# Fitting a minibinder to a Kallipyga metallophosphoesterase

A tryptophan stands in a loop of this target, a metallophosphoesterase family protein from Kallipyga. Its broad indole ring shares the site with histidines, asparagines, arginines and several other aromatic side chains, making a surface that is partly greasy and partly polar. The binder is a helical miniprotein of 80 residues. All the structures and outcomes that follow are computed, and none has been checked by experiment.

Target sequence: MPDKILVCSDTHGHIDTIAAEIMTTPGLTRIIHLGDHARDAEELEAIVGRTILKVKGNNDFISYHIPYDGVLPLSGGHKAYLTHGHLFGVYYGLDKLAAYAKSLDCDLVLFGHTHAFDDQVVDGIRLINPGSCAWPRGGDGQKSYIILTLDDDGQIDVDRVIL

Starting binder: HLSEEEKEEKALKKFKKYARPEFRDILENHEYLKENGEEGFTEEQFDELARIYGQFADTEEQKKYFEEQKAKLYKKIFLQ

Backbone model:
């Protein structure tokens, strides 16, 4: 069964636009929020009426029931590591994060924190940052999220959606 | 080829570049909490974030720079 996943991050209290994107995107099998703030993901769930997979960011001190990371099996035999990224020093490079994901037999990482879109391979691990829906801080200065499509044959397609 | 001293100086400049957004993030999120009717970060929350981000300083020069920026931000958040 193919996966079509909306991945967003670093909403920082600005959720109206991403809520509209979720409600108007057909065929979503999963919705993922990568933190800052996990509270935003909970508010999004209430608005859109769907479960959102969520992890805590560096500013999520009061969301005790939400984990800092997760492992998610995906279509085509892929396995994703989900993290906000702040615990791995992602501003300084992705080597630590890639190594940890590899130790969990993940081949894909979804991370945030930097507020900048990223899609690169390190040590055989593909690492993708959707950017920030609210406060872009690098690259082309655009607000964004991604649509991640995984088919049963193992092909991964990443569509960056500019807001 | 770069000497070892030149490599270390380049690494320090890179560290400063990448540490700056961590400190900006602390300040902006402190202000976000206050804008939403909360009191901002406590000293304990600030110290925990600083501990996490300080772990990425490898050399004594990087640690010194980090501690200087931490002290500057502490004054800005808690002593004004």
């Amino acid at each position: 069964m193919p996966d079509k996943i909306l991945v967003c991050s670093d909403t920082h209290g600005h959720i109206d636009t991403i809520a509209a994107e979720i409600m108007t995107t057909p065929g979503l099998t999963r919705i993922i929020h990568l933190g800052d703030h996990a509270r935003d993901a909970e508010e999004l769930e209430a608005i859109v009426g769907r479960t959102i997979l969520k992890v805590k960011g560096n500013n999520d001190f009061i969301s005790y029931h939400i984990p800092y990371d997760g492992v998610l099996p995906l279509s085509g035999g892929h396995k994703a590591y989900l993290t906000h990224g702040h615990l791995f020093g992602v501003y300084y490079g992705l080597d630590k994060l890639a190594a940890y994901a590899k130790s969990l037999d993940c081949d894909l990482v979804l991370f945030g924190h930097t507020h900048a879109f990223d899609d690169q391979v390190v040590d055989g691990i593909r690492l993708i940052n959707p950017g920030s829906c609210a406060w872009p801080r690098g690259g082309d200065g655009q607000k964004s999220y991604i649509i991640l499509t995984l088919d049963d044959d193992g092909q991964i397609d990443v569509d960056r959606v500019i807001l | 080829h770069l000497s070892e001293e030149e490599k270390e100086e380049k690494a320090l400049k890179k560290f400063k570049k990448y540490a700056r957004p961590e400190f900006r993030d602390i300040l902006e999120n402190h202000e976000y909490l206050k804008e939403n009717g909360e009191e901002g970060f406590t000293e304990e929350q600030f110290d925990e974030l600083a501990r996490i981000y300080g772990q990425f300083a490898d050399t004594e020069e990087q640690k010194k720079y980090f501690e200087e920026q931490k002290a500057k931000l502490y004054k800005k958040i808690f002593l004004q």

Each mutant is made from the current lead, the best design so far, and is compared with it. The starting binder is the first lead, and the calculation cannot place it reliably on the target.

## I52F

I52F, in the binder's second helix, ranks worse than the current lead. A branched aliphatic side chain gives way to a larger, flat ring, but neither version settles into a dependable pose, so the loss cannot be traced to a contact. I52 stays.

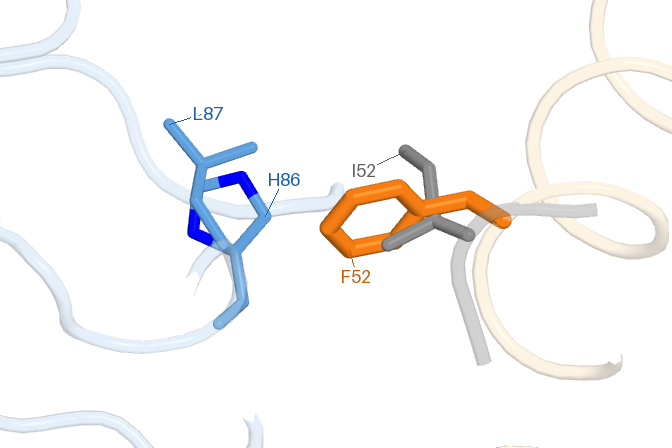
Binder mutation I52F is shown near target H86 and L87, with the old side chain in gray, the new one in orange and the target's residues in blue. The close-ups each come from a single predicted structure, whose polar contacts are dashed; the text goes by what most predictions agree on, which may be fewer bonds.

## Q45M

Q45M, also in the second helix, makes a poorer predicted binder. Methionine keeps roughly the reach of glutamine while giving up its hydrogen-bonding amide. The binder's placement is uncertain before and after, leaving the cause open, and Q45 is retained.

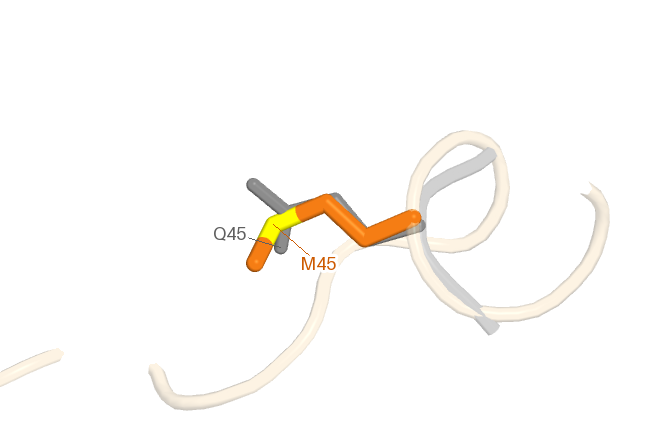
Q45M is shown with the old binder overlaid on the new pose and no target residue near enough to draw.

## L49S

L49S is predicted to be tolerated, ranking about level with the current lead. Leucine, in the second helix, has no reliable contacts to compare, while the small, polar serine just grazes target N58, N59 and F61. That light touch brings no advantage, and the lead is unchanged.

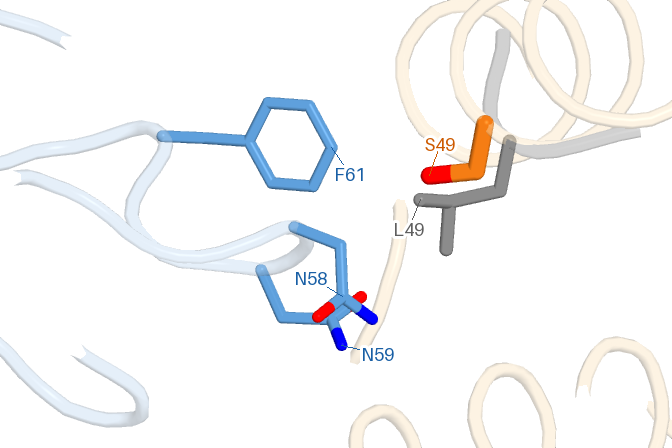
L49S is shown with target N58, N59 and F61.

## N29R

The calculation disfavors N29R, in the binder's first helix. A short, neutral amide becomes a long, positively charged side chain. With no trustworthy pose for either design, the contacts offer no explanation, and the mutation is dropped.

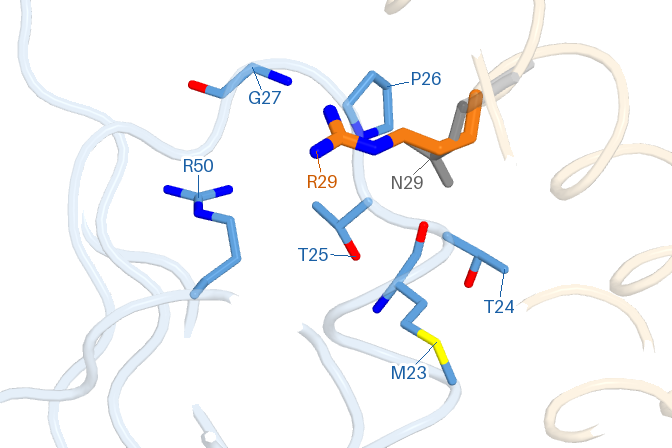
N29R is shown near target M23, T24, T25, P26, G27 and R50, with the old binder overlaid on the new pose.

## A19P

A19P is expected to hurt. Neither design docks convincingly, so any reason must come from general chemistry. Alanine suits a helix, whereas proline lacks the backbone NH needed for helical hydrogen bonding and may distort the first helix here. A19 remains.

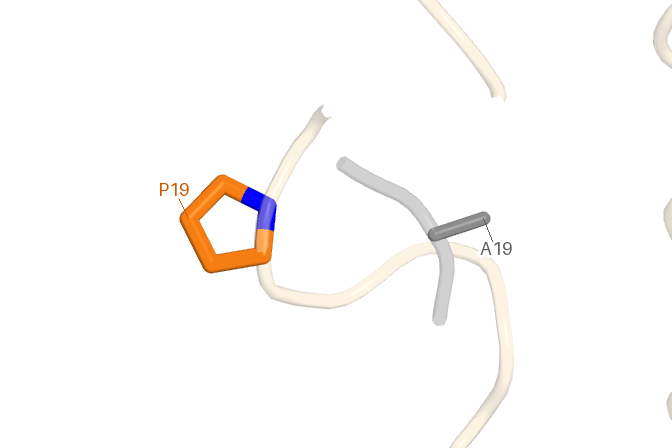
A19P is shown with the old binder superimposed on the new pose and no target residue within drawing range.

## E22D

Shortening an acid in the first helix, E22D, gives a design that ranks worse. The charge is preserved, but the carboxylate sits one methylene closer to the backbone. Both poses are too uncertain to show whether that reach matters, and the lead keeps E22.

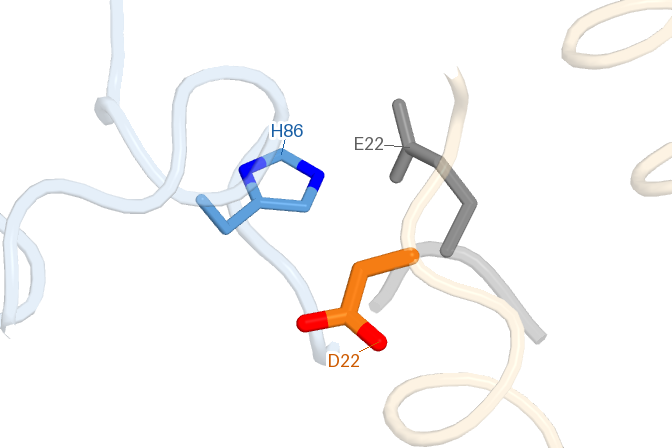
E22D is shown near target H86, with the old binder overlaid on the new pose.

## L49T

L49T leaves the ranking essentially unchanged. Threonine, like serine, is smaller and more polar than leucine, and the binder still finds no definite position on the target. The mutation is not carried forward.

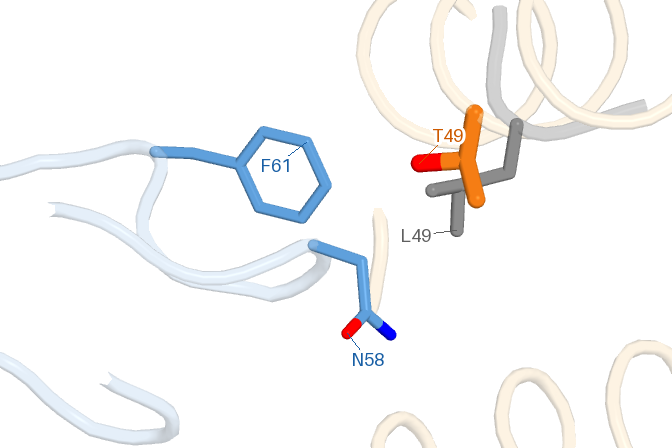
L49T is shown with target N58 and F61.

## Y53F

Y53F, in the second helix, is predicted to be neutral. The tyrosine has no dependable placement, and the phenylalanine, lacking only the hydroxyl, rests against target H113. A new contact need not make a better design, and Y53 stays.

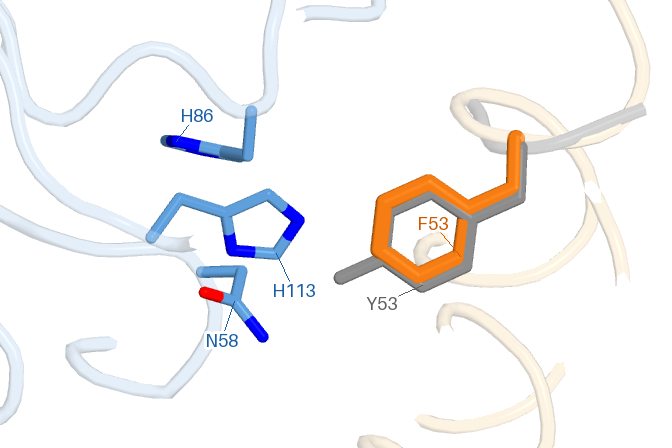
Y53F is shown with target N58, H86 and H113.

## F41Y

F41Y, in the loop between the binder's helices, makes a better predicted binder. Where the phenylalanine design has no settled pose, Y41 hydrogen-bonds to target N59 and lies against both N59 and F61. Tyrosine plausibly suits this spot because it offers a ring to the aromatic neighbor and a hydroxyl to the polar one. This mutant becomes the current lead, with a pose against which contacts can be compared.

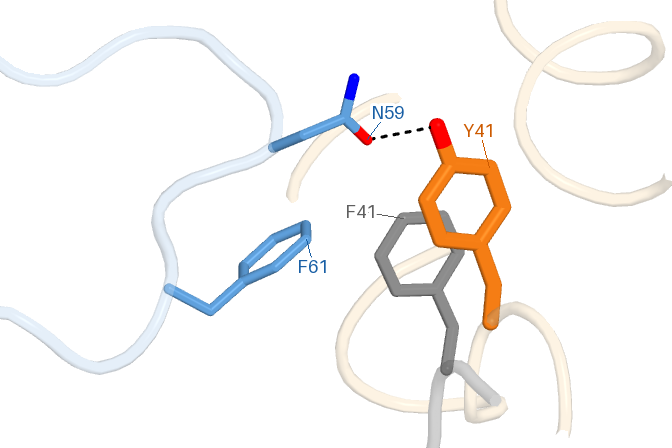
F41Y is shown with target N59 and F61.

## I52M

I52M is predicted to be damaging. In the current lead, I52 nestles against target H86 and L87; with methionine, the binder can no longer be placed reliably. Since phenylalanine also ranks worse here, hydrophobicity alone seems insufficient, and the compact, branched shape of isoleucine may be what fits. I52 is kept.

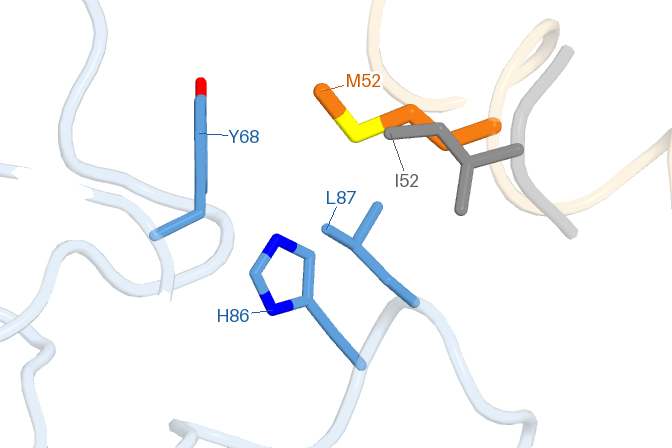
I52M is shown with target Y68, H86 and L87.

## E22Q

E22Q ranks below the current lead. E22 leans on target Y91 and hydrogen-bonds to H113, and the pose becomes uncertain when an amide replaces its carboxylate. Glutamine keeps the length without the charge, while aspartate, in the starting binder, keeps the charge without the length. Both do worse, suggesting that the position needs the two together, and E22 stays.

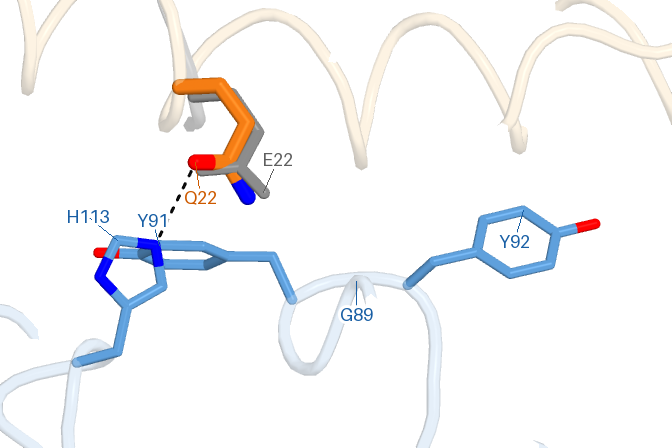
E22Q is shown with target G89, Y91, Y92 and H113.

## E38Q

The calculation is indifferent to E38Q, in the binder's loop. Neither side chain holds a lasting contact with the target, which may be why this charge is dispensable. Elsewhere, binder Y32 loses its hydrogen bond to target H14 and binder Y41 its packing against N59, at no evident cost. The lead retains E38.

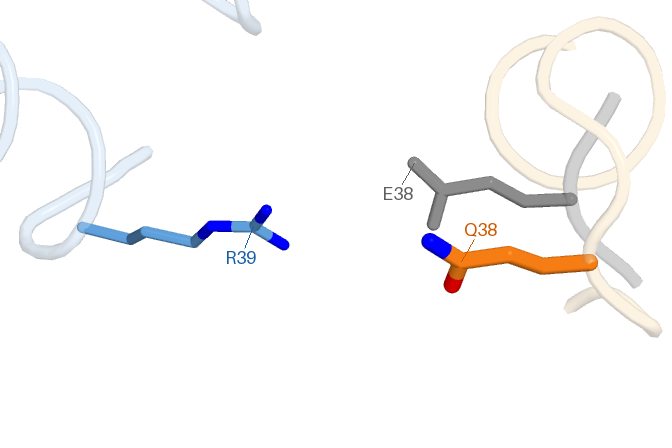
E38Q is shown with target R39.

## L49A

L49A is disfavored by the calculation. L49 now lies against target N58 and F61, and trimming it to a methyl group leaves no dependable pose. Lost packing is a likely cause. Serine and threonine are tolerated only in comparison with the starting binder, which may have had no settled fit to lose. L49 is retained.

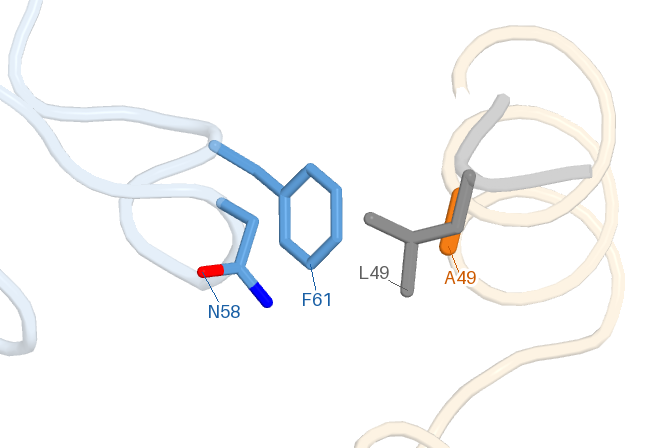
L49A is shown with target N58 and F61.

## N29I

N29I yields a poorer predicted binder. N29 sits against target N59, whereas the isoleucine mutant has no reliable placement. The nearby target surface is rich in polar groups, which a branched hydrocarbon cannot hydrogen-bond with. Together with the arginine result, this suggests a preference for a small, neutral, polar side chain, and N29 stays.

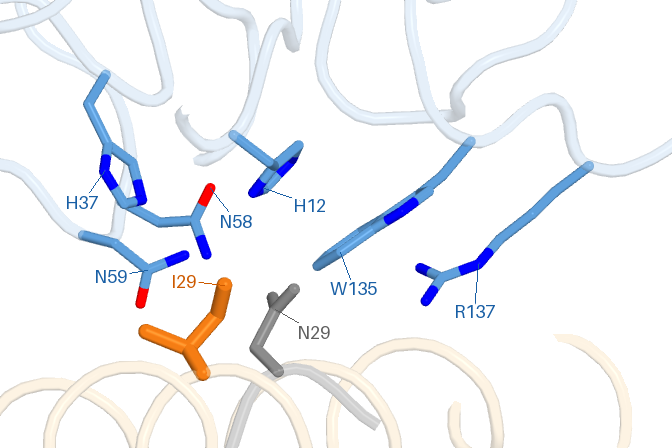
N29I is shown with target H12, H37, N58, N59, W135 and R137.

## Y32E

Y32E, in the first helix, is predicted to be advantageous. The tyrosine touches target H12, H14 and W135, hydrogen-bonding to H14 and to the backbone of H12. Glutamate gives up H14 but still lies against H12 and W135 and forms a hydrogen bond to H12. The contacts alone do not explain the gain, although a flexible carboxylate may partner the histidine better than a bulky phenol does. This mutant, which also carries F41Y, becomes the current lead.

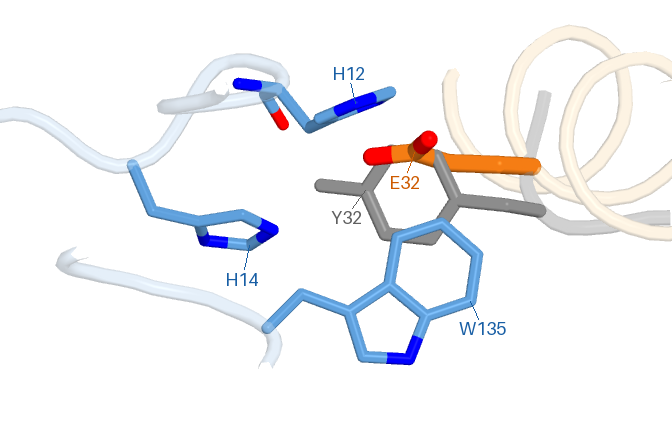
Y32E is shown with target H12, H14 and W135.

## P21D

P21D, also in the first helix, ranks far better than the current lead. Proline and aspartate both rest against target Y91, so the visible changes lie elsewhere. Binder K14 gains contact with target Y92, binder Y18 with G89, and binder F56 with K96. Meanwhile, binder E28 moves off target W135 and binder I52 off H86.

Replacing proline restores a backbone NH and may let the helix seat itself differently around the target's tyrosines. That reading agrees with the cost of A19P, but it does not separate the removal of proline from the arrival of an acid. The mutation is kept.

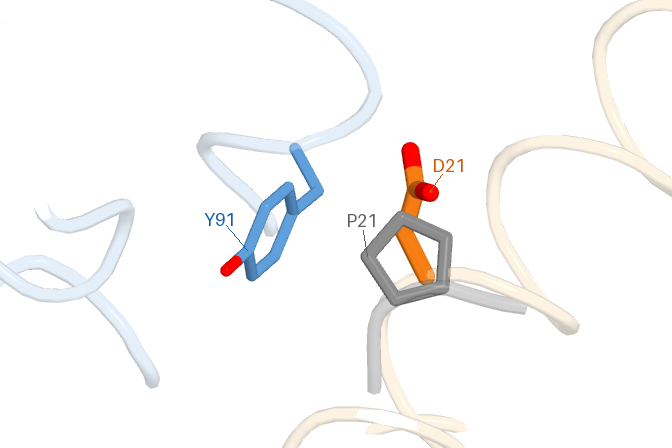
P21D is shown with target Y91.

## The resulting design

The best design overall combines F41Y, Y32E and P21D. It ranks far better than the starting binder, and its interface is predicted with confidence.

Final binder: HLSEEEKEEKALKKFKKYARDEFRDILENHEELKENGEEGYTEEQFDELARIYGQFADTEEQKKYFEEQKAKLYKKIFLQ

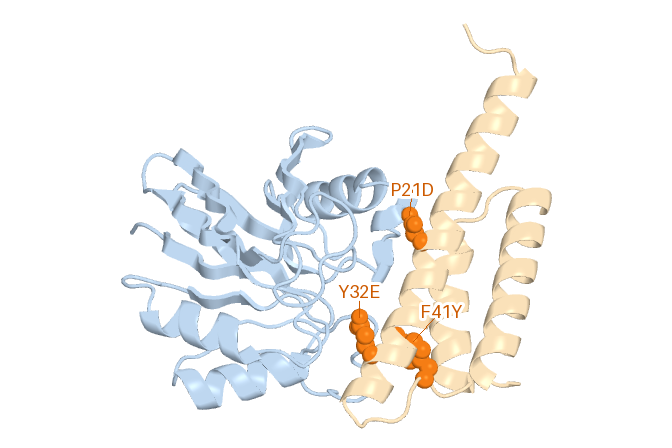
The whole final complex is shown with the target in pale blue, the binder in pale orange and the side chains that differ from the start as orange spheres.

## What this target wants from a binder

The predictions favor a binder that covers the target's aromatic patches while supplying polar partners between them. Around target Y91 and Y92, binder K14, F15, Y18, D21 and E22 provide the packing, and F56 spans target F88, G89, Y92 and K96. At target F61, binder Y41, Q45 and L49 gather, while I52 meets target L87. The comparisons favor a hydroxyl-bearing ring at binder position 41, glutamine over methionine at 45, leucine over alanine at 49, and isoleucine over phenylalanine or methionine at 52.

On the polar side, the calculation favors glutamate at binder position 22 to reach target H113, glutamate at 32 beside target H12 and W135, and asparagine at 29, which in the final model touches target N59 and hydrogen-bonds to R137. Binder D25 and E28 form salt bridges with R137, and D25 also hydrogen-bonds to target N58, though neither acid is probed by mutation. Binder E38 ends up paired with target R39, but its charge makes little difference in the earlier lead where it is tested.

The predictions argue against proline at binder positions 19 and 21, a shortened or neutralized acid at 22, and a long cationic or branched hydrophobic side chain at 29. They favor matching each side chain's shape and polarity to its neighbors over simply adding bulk or contacts.